Client: How does the starting design sit on its target? The target is an HK97 gp10 family phage protein from Acinetobacter, possibly a single domain of it, and the design is a 67-residue minibinder.

Target sequence: MSWKGYKPTQFALDVIEESEEHVKKIAGVGLQSVVAGSPVMDGAYRGNHRISINEEDHTFDENIKDLGGQSTIAKESAKIVRFKLGDKLYIQNNAPYAIRLENGWSDQAPNGVYSIAFMNMRNVK

Starting design: MSLREKFRELLKRNPSREEVLEFFREMLREIFSPRRPGSVIVIEVPGNPETIIELIEEFAEEFEKAQ

The predicted pose of the binder on its target:
């Protein structure tokens, strides 16, 4: 952090904390959006949304299934808690068919999944 | 106009604490805007993140000294 060896002012600390919480809010909206917007197939797509910090998570495990989405939200939301200003936060789904779903292949997501999440995230106040 | 110039113009108007907080919210909202390279959504500070953190502290100190 830029204040190593300094004790930042309380005003600066408040701004930094507010910024971190705002990013966590944006990320939470993104995670909720991709889970809610996922086609309800066997649950593998919905179960494979990944939050990661500073390194992308390129994994996909078709045996991880989450038809309702709540297990995925709980597991991945816990990763968001660790975000600090200066980190890189990634949201992705590495299913081999993810691009086809994004192009409207499923009637359940005619406008894609990550495209909708992206719009929602950019509108967070 | 650079962020420094914008902040100094704000300070000339004798801003309230809330006006300065809103300046920081707008600045940080732009810096931390989500991006979508390919099939990944990413949130990151463009460039060197320590520079942005240092700028926040510098601006906050300038405001407090102007009180």
């Amino acid at each position: 952090m830029s204040w190593k060896g300094y004790k930042p002012t309380q005003f600066a600390l408040d701004v930094i904390e507010e910024s971190e919480e705002h990013v966590k809010k944006i990320a939470g909206v993104g995670l909720q959006s991709v889970v809610a917007g996922s086609p309800v197939m066997d649950g593998a797509y919905r179960g494979n949304h990944r939050i990661s910090i500073n390194e992308e998570d390129h994994t996909f495990d078709e045996n991880i299934k989450d038809l309702g989405g709540q297990s995925t939200i709980a597991k991945e939301s816990a990763k968001i808690v660790r975000f600090k200003l200066g980190d890189k936060l990634y949201i992705q789904n590495n299913a081999p068919y993810a691009i086809r779903l994004e192009n409207g292949w499923s009637d359940q997501a005619p406008n894609g999944v990550y495209s909708i999440a992206f719009m929602n995230m950019r509108n967070v106040k | 106009m650079s962020l420094r110039e914008k902040f100094r113009e704000l300070l000339k108007r004798n801003p309230s604490r809330e006006e300065v907080l809103e300046f920081f919210r707008e600045m940080l909202r732009e810096i931390f805007s989500p991006r979508r390279p390919g099939s990944v959504i990413v949130i990151e500070v463009p460039g060197n993140p320590e520079t942005i953190i240092e700028l926040i502290e510098e601006f906050a100190e300038e405001f407090e000294k102007a009180q």

Consultant: The binder's second strand pairs with a target strand, with backbone hydrogen bonds from Ile41 and Ile43 to target Ile91 and Leu89. Its second and third helices lie along the target helix carrying Phe11 and Val15, while its Pro34 and Arg36 rest on the helix carrying Phe118. All structures and outcomes here are computed, so any change in binding is a prediction rather than a measurement. Each trial is compared with the incumbent, the best design so far, and only an improvement replaces it.

Client: What does Glu50Gln do to the binder?

Consultant: Predicted affinity is about the same. Neither residue, in the third helix, makes steady contact with the target, which probably explains why removing the charge matters little.

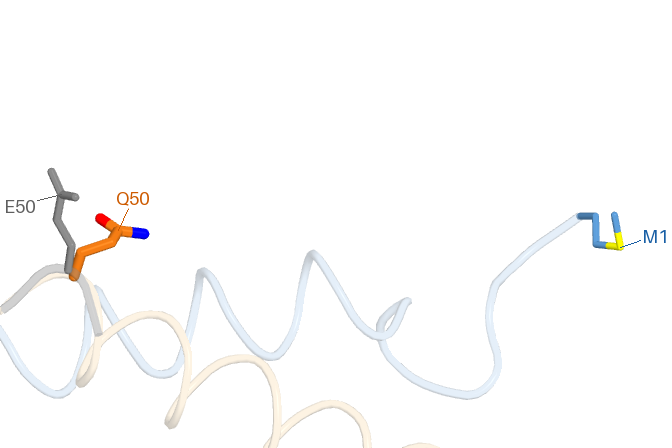
Glu50Gln near target Met1, with the old side chain gray, the new one orange and target residues blue. The close-ups each come from a single predicted structure, whose polar contacts are dashed; the text goes by what most predictions agree on, which may be fewer bonds.

Client: What about Arg25Asn + Arg29Gln + Arg35Ile?

Consultant: The set is predicted to be harmful, and the resulting pose is too uncertain to interpret. Beforehand, binder Arg25 forms a salt bridge with target Glu18, Arg29 sits near the like-charged target Lys125, and Arg35 grazes target Phe118. Losing the salt bridge could contribute, but no single change can be blamed.

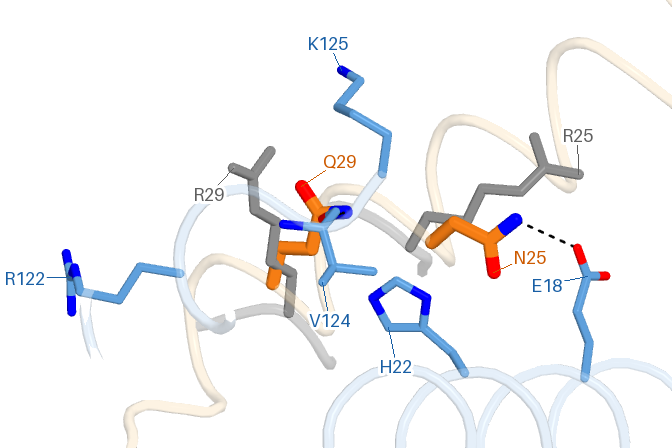
Arg25Asn and Arg29Gln with target Glu18, His22, Arg122 and Lys125.

Client: And Pro37Ser?

Consultant: The modelled interaction gets stronger, making this the incumbent. Neither residue has a steady target contact in the first strand, so there is no direct explanation. Elsewhere, binder Arg29 gains target His22 and Ile53 gains target Ile16, while Phe63 loses target Phe11. Releasing proline's backbone constraint may let the binder settle differently.

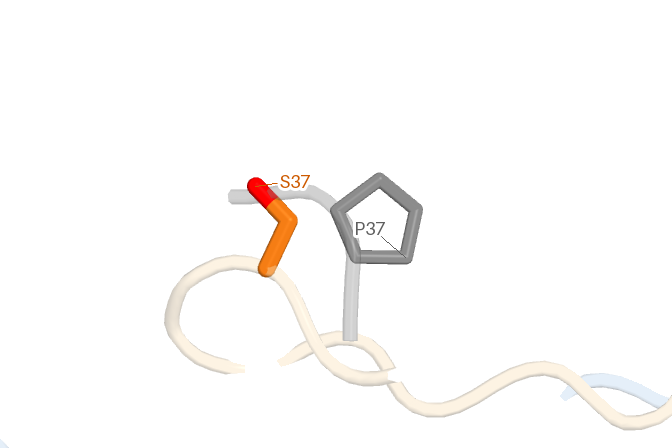
Pro37Ser, with no target residue close enough to be drawn.

Client: How does Leu21Ala + Glu44Arg + Glu61Asp fare?

Consultant: It is predicted to be harmless but brings no gain. Binder Ala21 still reaches target Phe11, and Asp61 gives up only glancing contacts. Arg44, on the pairing strand, stays against target Lys88 without the salt bridge, which suggests that the charge pair is dispensable.

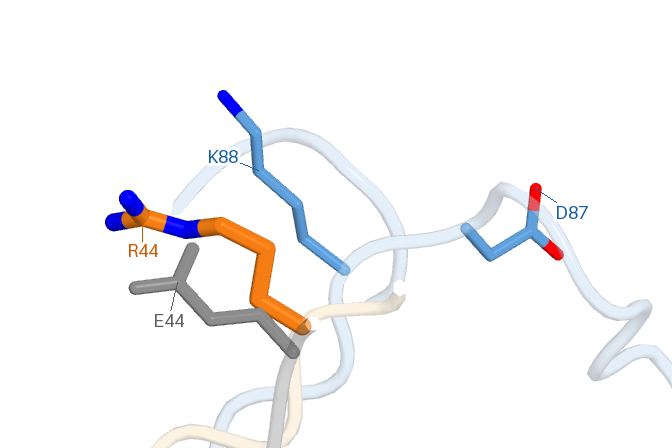
Glu44Arg beside target Asp87 and Lys88.

Client: What happens with Arg36Lys + Ser39Gly + Ile53Lys?

Consultant: The modelled interface holds level. Binder Lys36, still long and positive, keeps target Tyr114 and Phe118 but loses Ser115. In the loop, Gly39 drops serine's hydrogen bonds to target Asn93, and Lys53 only brushes target Ile16, where isoleucine rested. New contacts, such as binder Val40 with target Tyr90, may compensate.

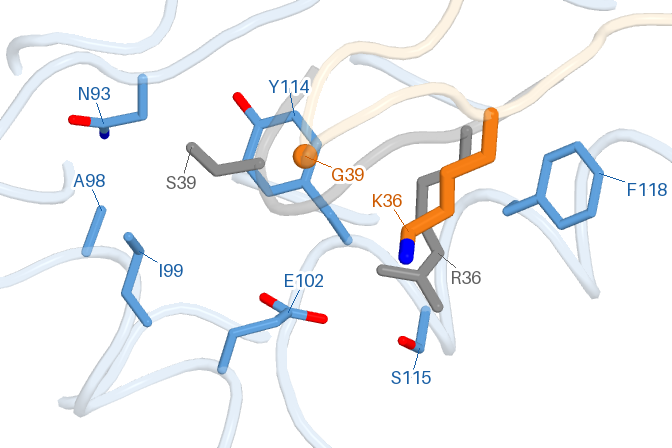
Arg36Lys and Ser39Gly with target Asn93, Glu102, Tyr114 and Phe118.

Client: What about Glu44Asp?

Consultant: Predicted affinity hardly moves. The shorter acid still forms the salt bridge with target Lys88, so the local chemistry is preserved.

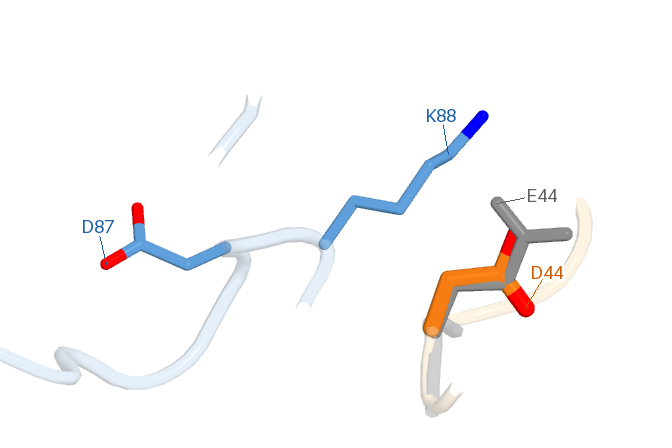
Glu44Asp next to target Asp87 and Lys88.

Client: And Phe24Leu?

Consultant: The modelled interaction is about as strong as before. From the binder's second helix, leucine covers target Phe11 and Val15 just as phenylalanine does. That nonpolar patch apparently accepts an aliphatic side chain in place of a ring.

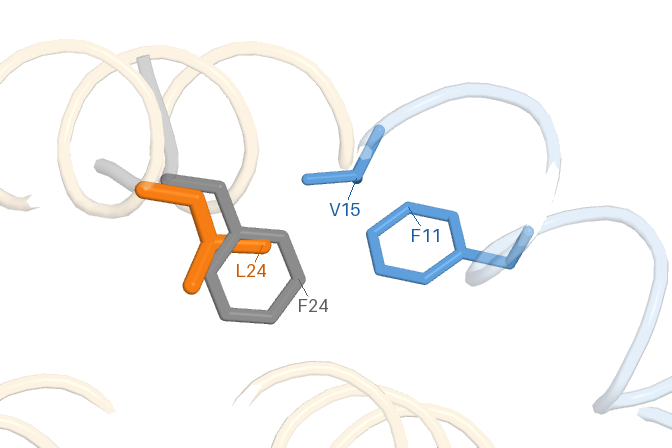
Phe24Leu facing target Phe11 and Val15.

Client: What does Val42Glu do?

Consultant: It is predicted to be neutral. Both side chains lie against target Tyr90. Glutamate may offer its methylene groups to the ring while leaving its charge in solvent.

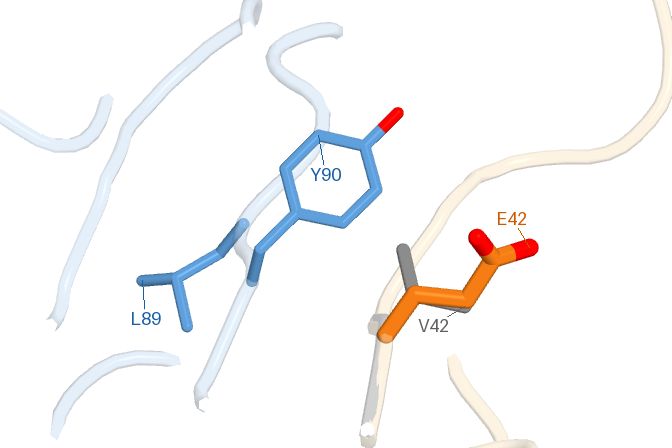
Val42Glu alongside target Leu89 and Tyr90.

Client: How about Ser39Val?

Consultant: Predicted affinity stays much the same. Valine keeps the backbone hydrogen bond to target Asn93 and the contact with Tyr114, but lacks serine's hydrogen-bonding hydroxyl. It also reaches target Ala98, Ile99 and Glu102, perhaps an even trade of polar for nonpolar contact.

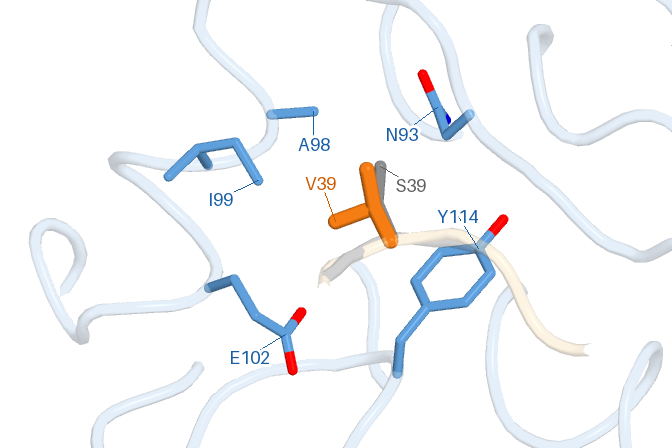
Ser39Val among target Asn93, Ala98, Ile99, Glu102 and Tyr114.

Client: And Val42Ile?

Consultant: The modelled interface is essentially unchanged. Isoleucine, another branched residue suited to strands, rests on the same target Tyr90, and its extra carbon finds no new partner.

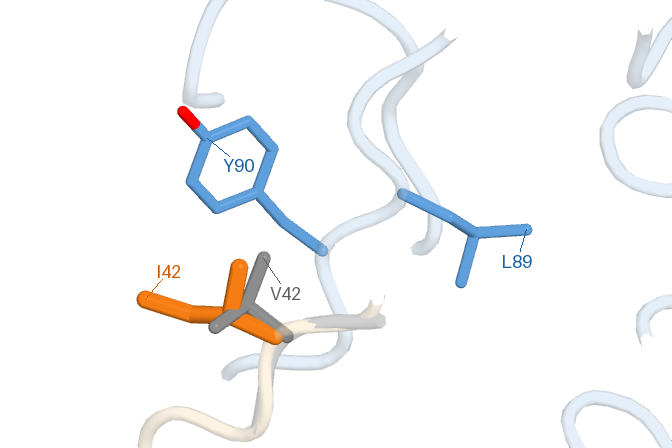
Val42Ile beside target Leu89 and Tyr90.

Client: What comes of Arg17Lys + Leu28Met + Val40Leu?

Consultant: Together they leave predicted affinity where it is. In the second helix, binder Lys17 trades target Phe11 for Tyr6 and a salt bridge with Asp14, while Met28 adds target Leu85 to Ser19. On the strand, Leu40 adds target Tyr90 to Gln92. Touching more residues does not necessarily mean a better fit.

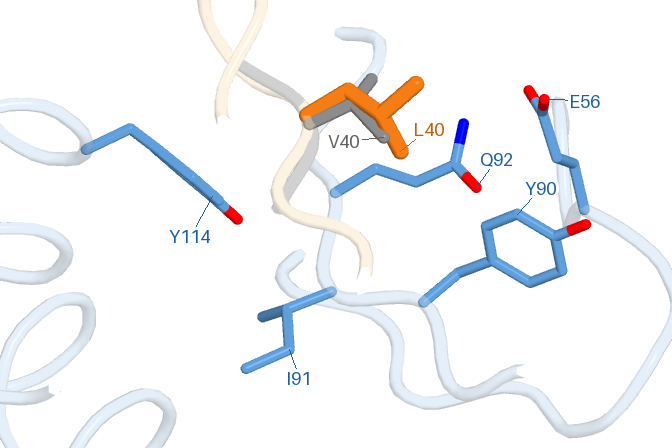
Val40Leu with target Tyr90, Ile91 and Gln92.

Client: What about Ser39Gly + Glu44Arg + Glu64Leu?

Consultant: The combination is predicted to be harmless, with no benefit. Binder Gly39 again loses the bonds to target Asn93, Arg44 puts a positive charge near target Lys88, and Leu64 gives up a hydrogen bond to target Trp3. These polar contacts seem expendable, although gains elsewhere, including binder Pro34 against target Ile26, could mask a cost.

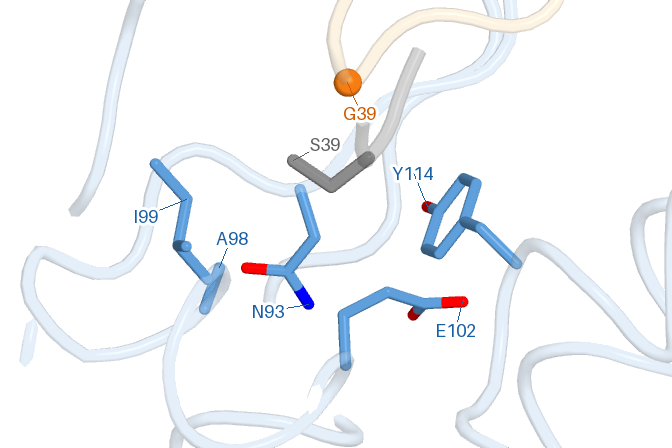
Ser39Gly near target Asn93, Ile99 and Tyr114.

Client: And Ser39Leu?

Consultant: The modelled interaction neither strengthens nor weakens appreciably. Leucine exchanges target Asn93 and Tyr114 for Ala98, Ile99 and Glu102. Nearby, binder Arg36 leaves target Tyr114 and forms a salt bridge with Glu102. The loop seems able to accommodate quite different side chains.

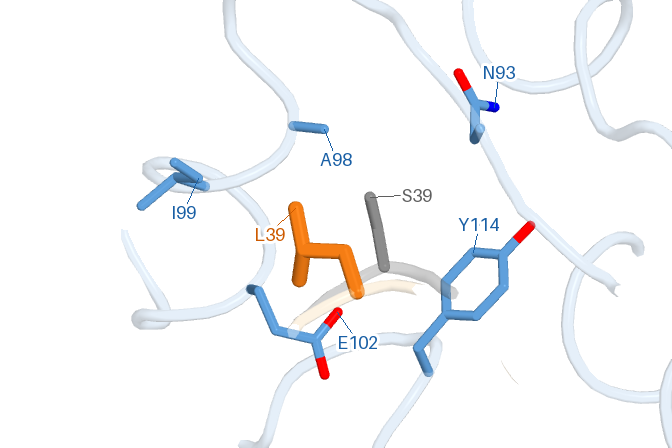
Ser39Leu with target Ala98, Ile99, Glu102 and Tyr114.

Client: How does Ser39Thr + Glu44Trp + Pro49Arg do?

Consultant: Predicted affinity is again similar. Binder Thr39 retains a hydroxyl and both bonds to target Asn93, while Trp44 leans on target Lys88 without a salt bridge. Arg49, in the third helix, leaves target Gly86 for Ile16 and a salt bridge with Glu20. Gains and losses may cancel.

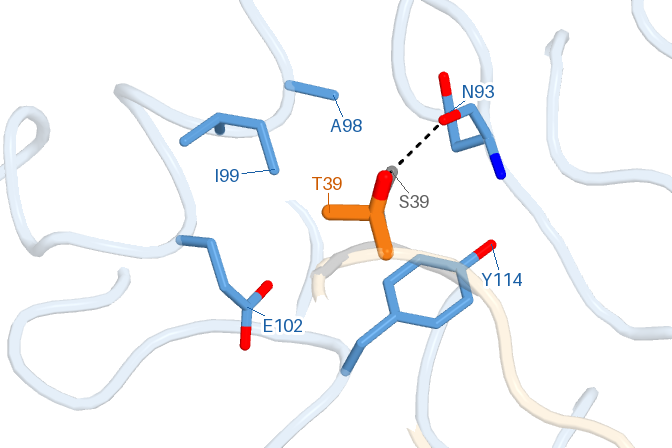
Ser39Thr near target Asn93, Ala98, Glu102 and Tyr114.

Client: What does Gly38Phe do?

Consultant: It is predicted to make little difference. Glycine only skims the target from the loop, whereas the ring settles against target Ile99. Any benefit from covering that nonpolar residue may be offset by losing glycine's backbone freedom.

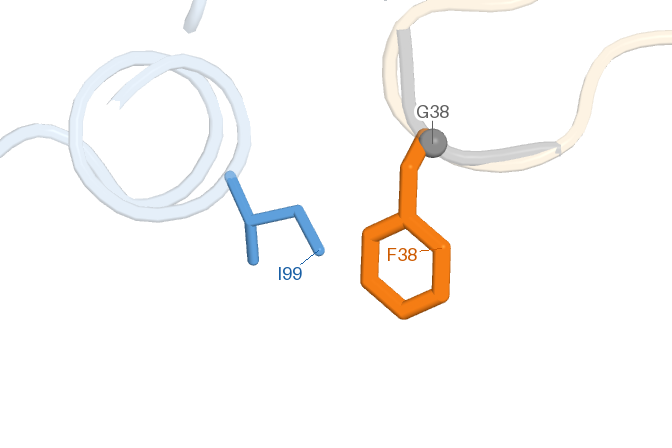
Gly38Phe next to target Ile99.

Client: And Pro34Ile + Val45Pro + Ile56Met?

Consultant: The modelled interface improves, and all three changes join Ser37 in the incumbent. Binder Ile34 keeps proline's nonpolar partners, target Phe118 and Met121. Just past the pairing strand, Pro45 meets target Gly86, Asp87 and Lys88, where valine has no steady contact. In the third helix, Met56 reaches target Val15, Ile16 and Leu85 instead of Ala12. A rigid proline could suit that turn, and flexible methionine the nonpolar patch, but their contributions cannot be separated.

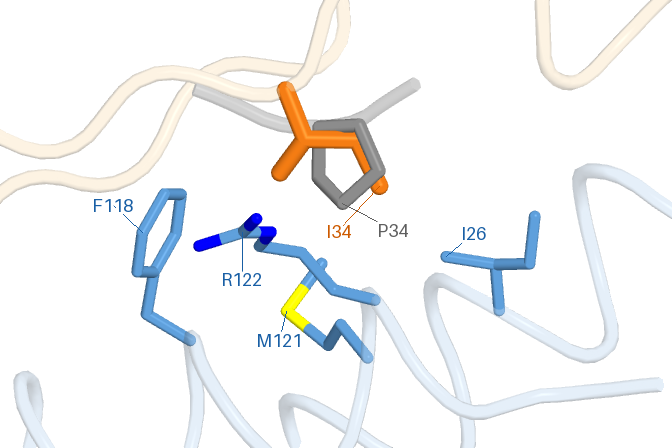
Pro34Ile with target Ile26, Phe118, Met121 and Arg122.

Client: What about Arg36Ser + Val42Ile + Glu44Asp?

Consultant: This is predicted to destabilize the complex, so the incumbent stays. Binder Ser36 keeps only target Phe118, losing Tyr114, Ser115 and the salt bridge with Glu102. Ile42 and Asp44 preserve their contacts, and each is neutral alone in an earlier incumbent. That points to Arg36Ser, though it is not isolated. Since lysine is tolerated in another combination, length or positive charge may be what counts.

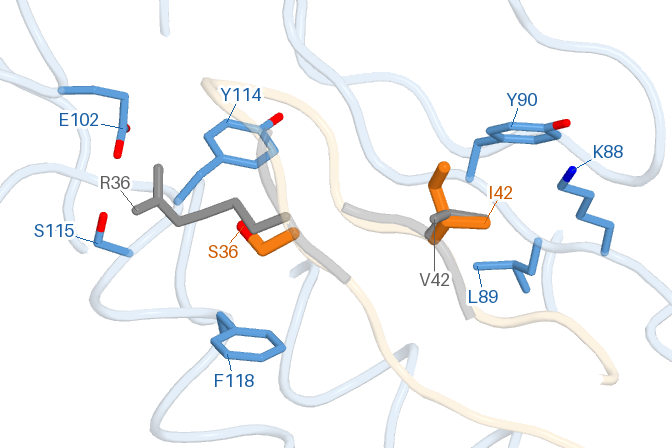
Arg36Ser and Val42Ile with target Tyr90, Glu102, Tyr114, Ser115 and Phe118.

Client: And Glu57Met?

Consultant: Predicted affinity is higher, and the change enters the incumbent. In the third helix, glutamate lies against target Ile16, whereas methionine contacts target Thr9 and Leu13. An uncharged, flexible side chain plausibly suits this largely nonpolar face better than an acid. Other contacts shift too, with binder Phe24 gaining target Phe11 and Ala12, and Arg17 losing its salt bridge with target Asp14, so the benefit may extend beyond the methionine itself.

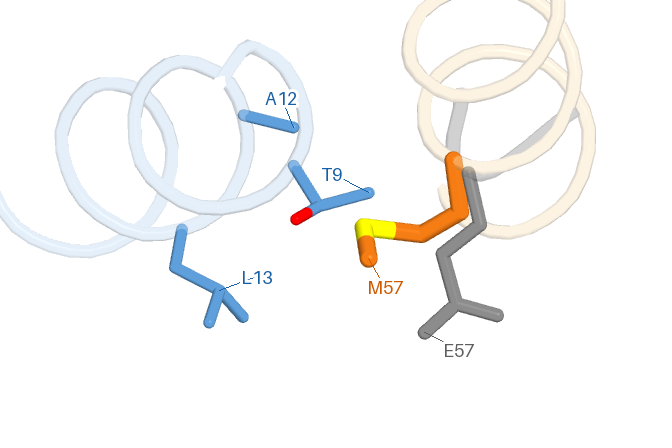
Glu57Met with target Thr9, Ala12 and Leu13, the old binder laid onto the new pose.

Client: Which design comes out best overall?

Consultant: The one carrying Pro34Ile + Pro37Ser + Val45Pro + Ile56Met + Glu57Met. Its modelled interaction is far stronger than the starting design's, and its interface is predicted with confidence.

Final design: MSLREKFRELLKRNPSREEVLEFFREMLREIFSIRRSGSVIVIEPPGNPETIIELMMEFAEEFEKAQ

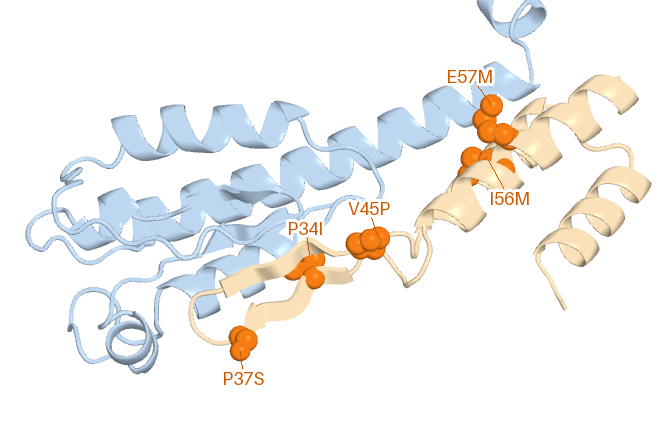
The whole final complex, with the target pale blue, the binder pale orange and side chains that differ from the start as orange spheres.

Client: So what does this target want from a binder?

Consultant: The predictions favor a paired strand flanked by nonpolar contacts. Binder Ile41 and Ile43 hydrogen-bond through their backbones to target Ile91 and Leu89, and both side chains reach target Met121, although neither position is varied. Binder Ile34 adds nonpolar cover on target Phe118 and Met121, and position 36 appears to want a long, basic side chain near target Tyr114 and Glu102.

Along the target helix from Pro8 to Ile16, the predictions favor hydrophobic residues, here binder Leu21, Phe24, Leu28, Met56, Met57 and Phe63, with some latitude in size. Binder Met57 and the noncontacting Ser37 each have support as single changes, while Ile34, Pro45 and Met56 have it only as a group.

Binder positions 39, 42 and 44 accept varied chemistry, with no predicted reward for extra bulk. The changes to avoid are shortening Arg36 to serine and removing Arg25, Arg29 and Arg35 together, though both warnings come from combined changes and the latter from an uncertain pose.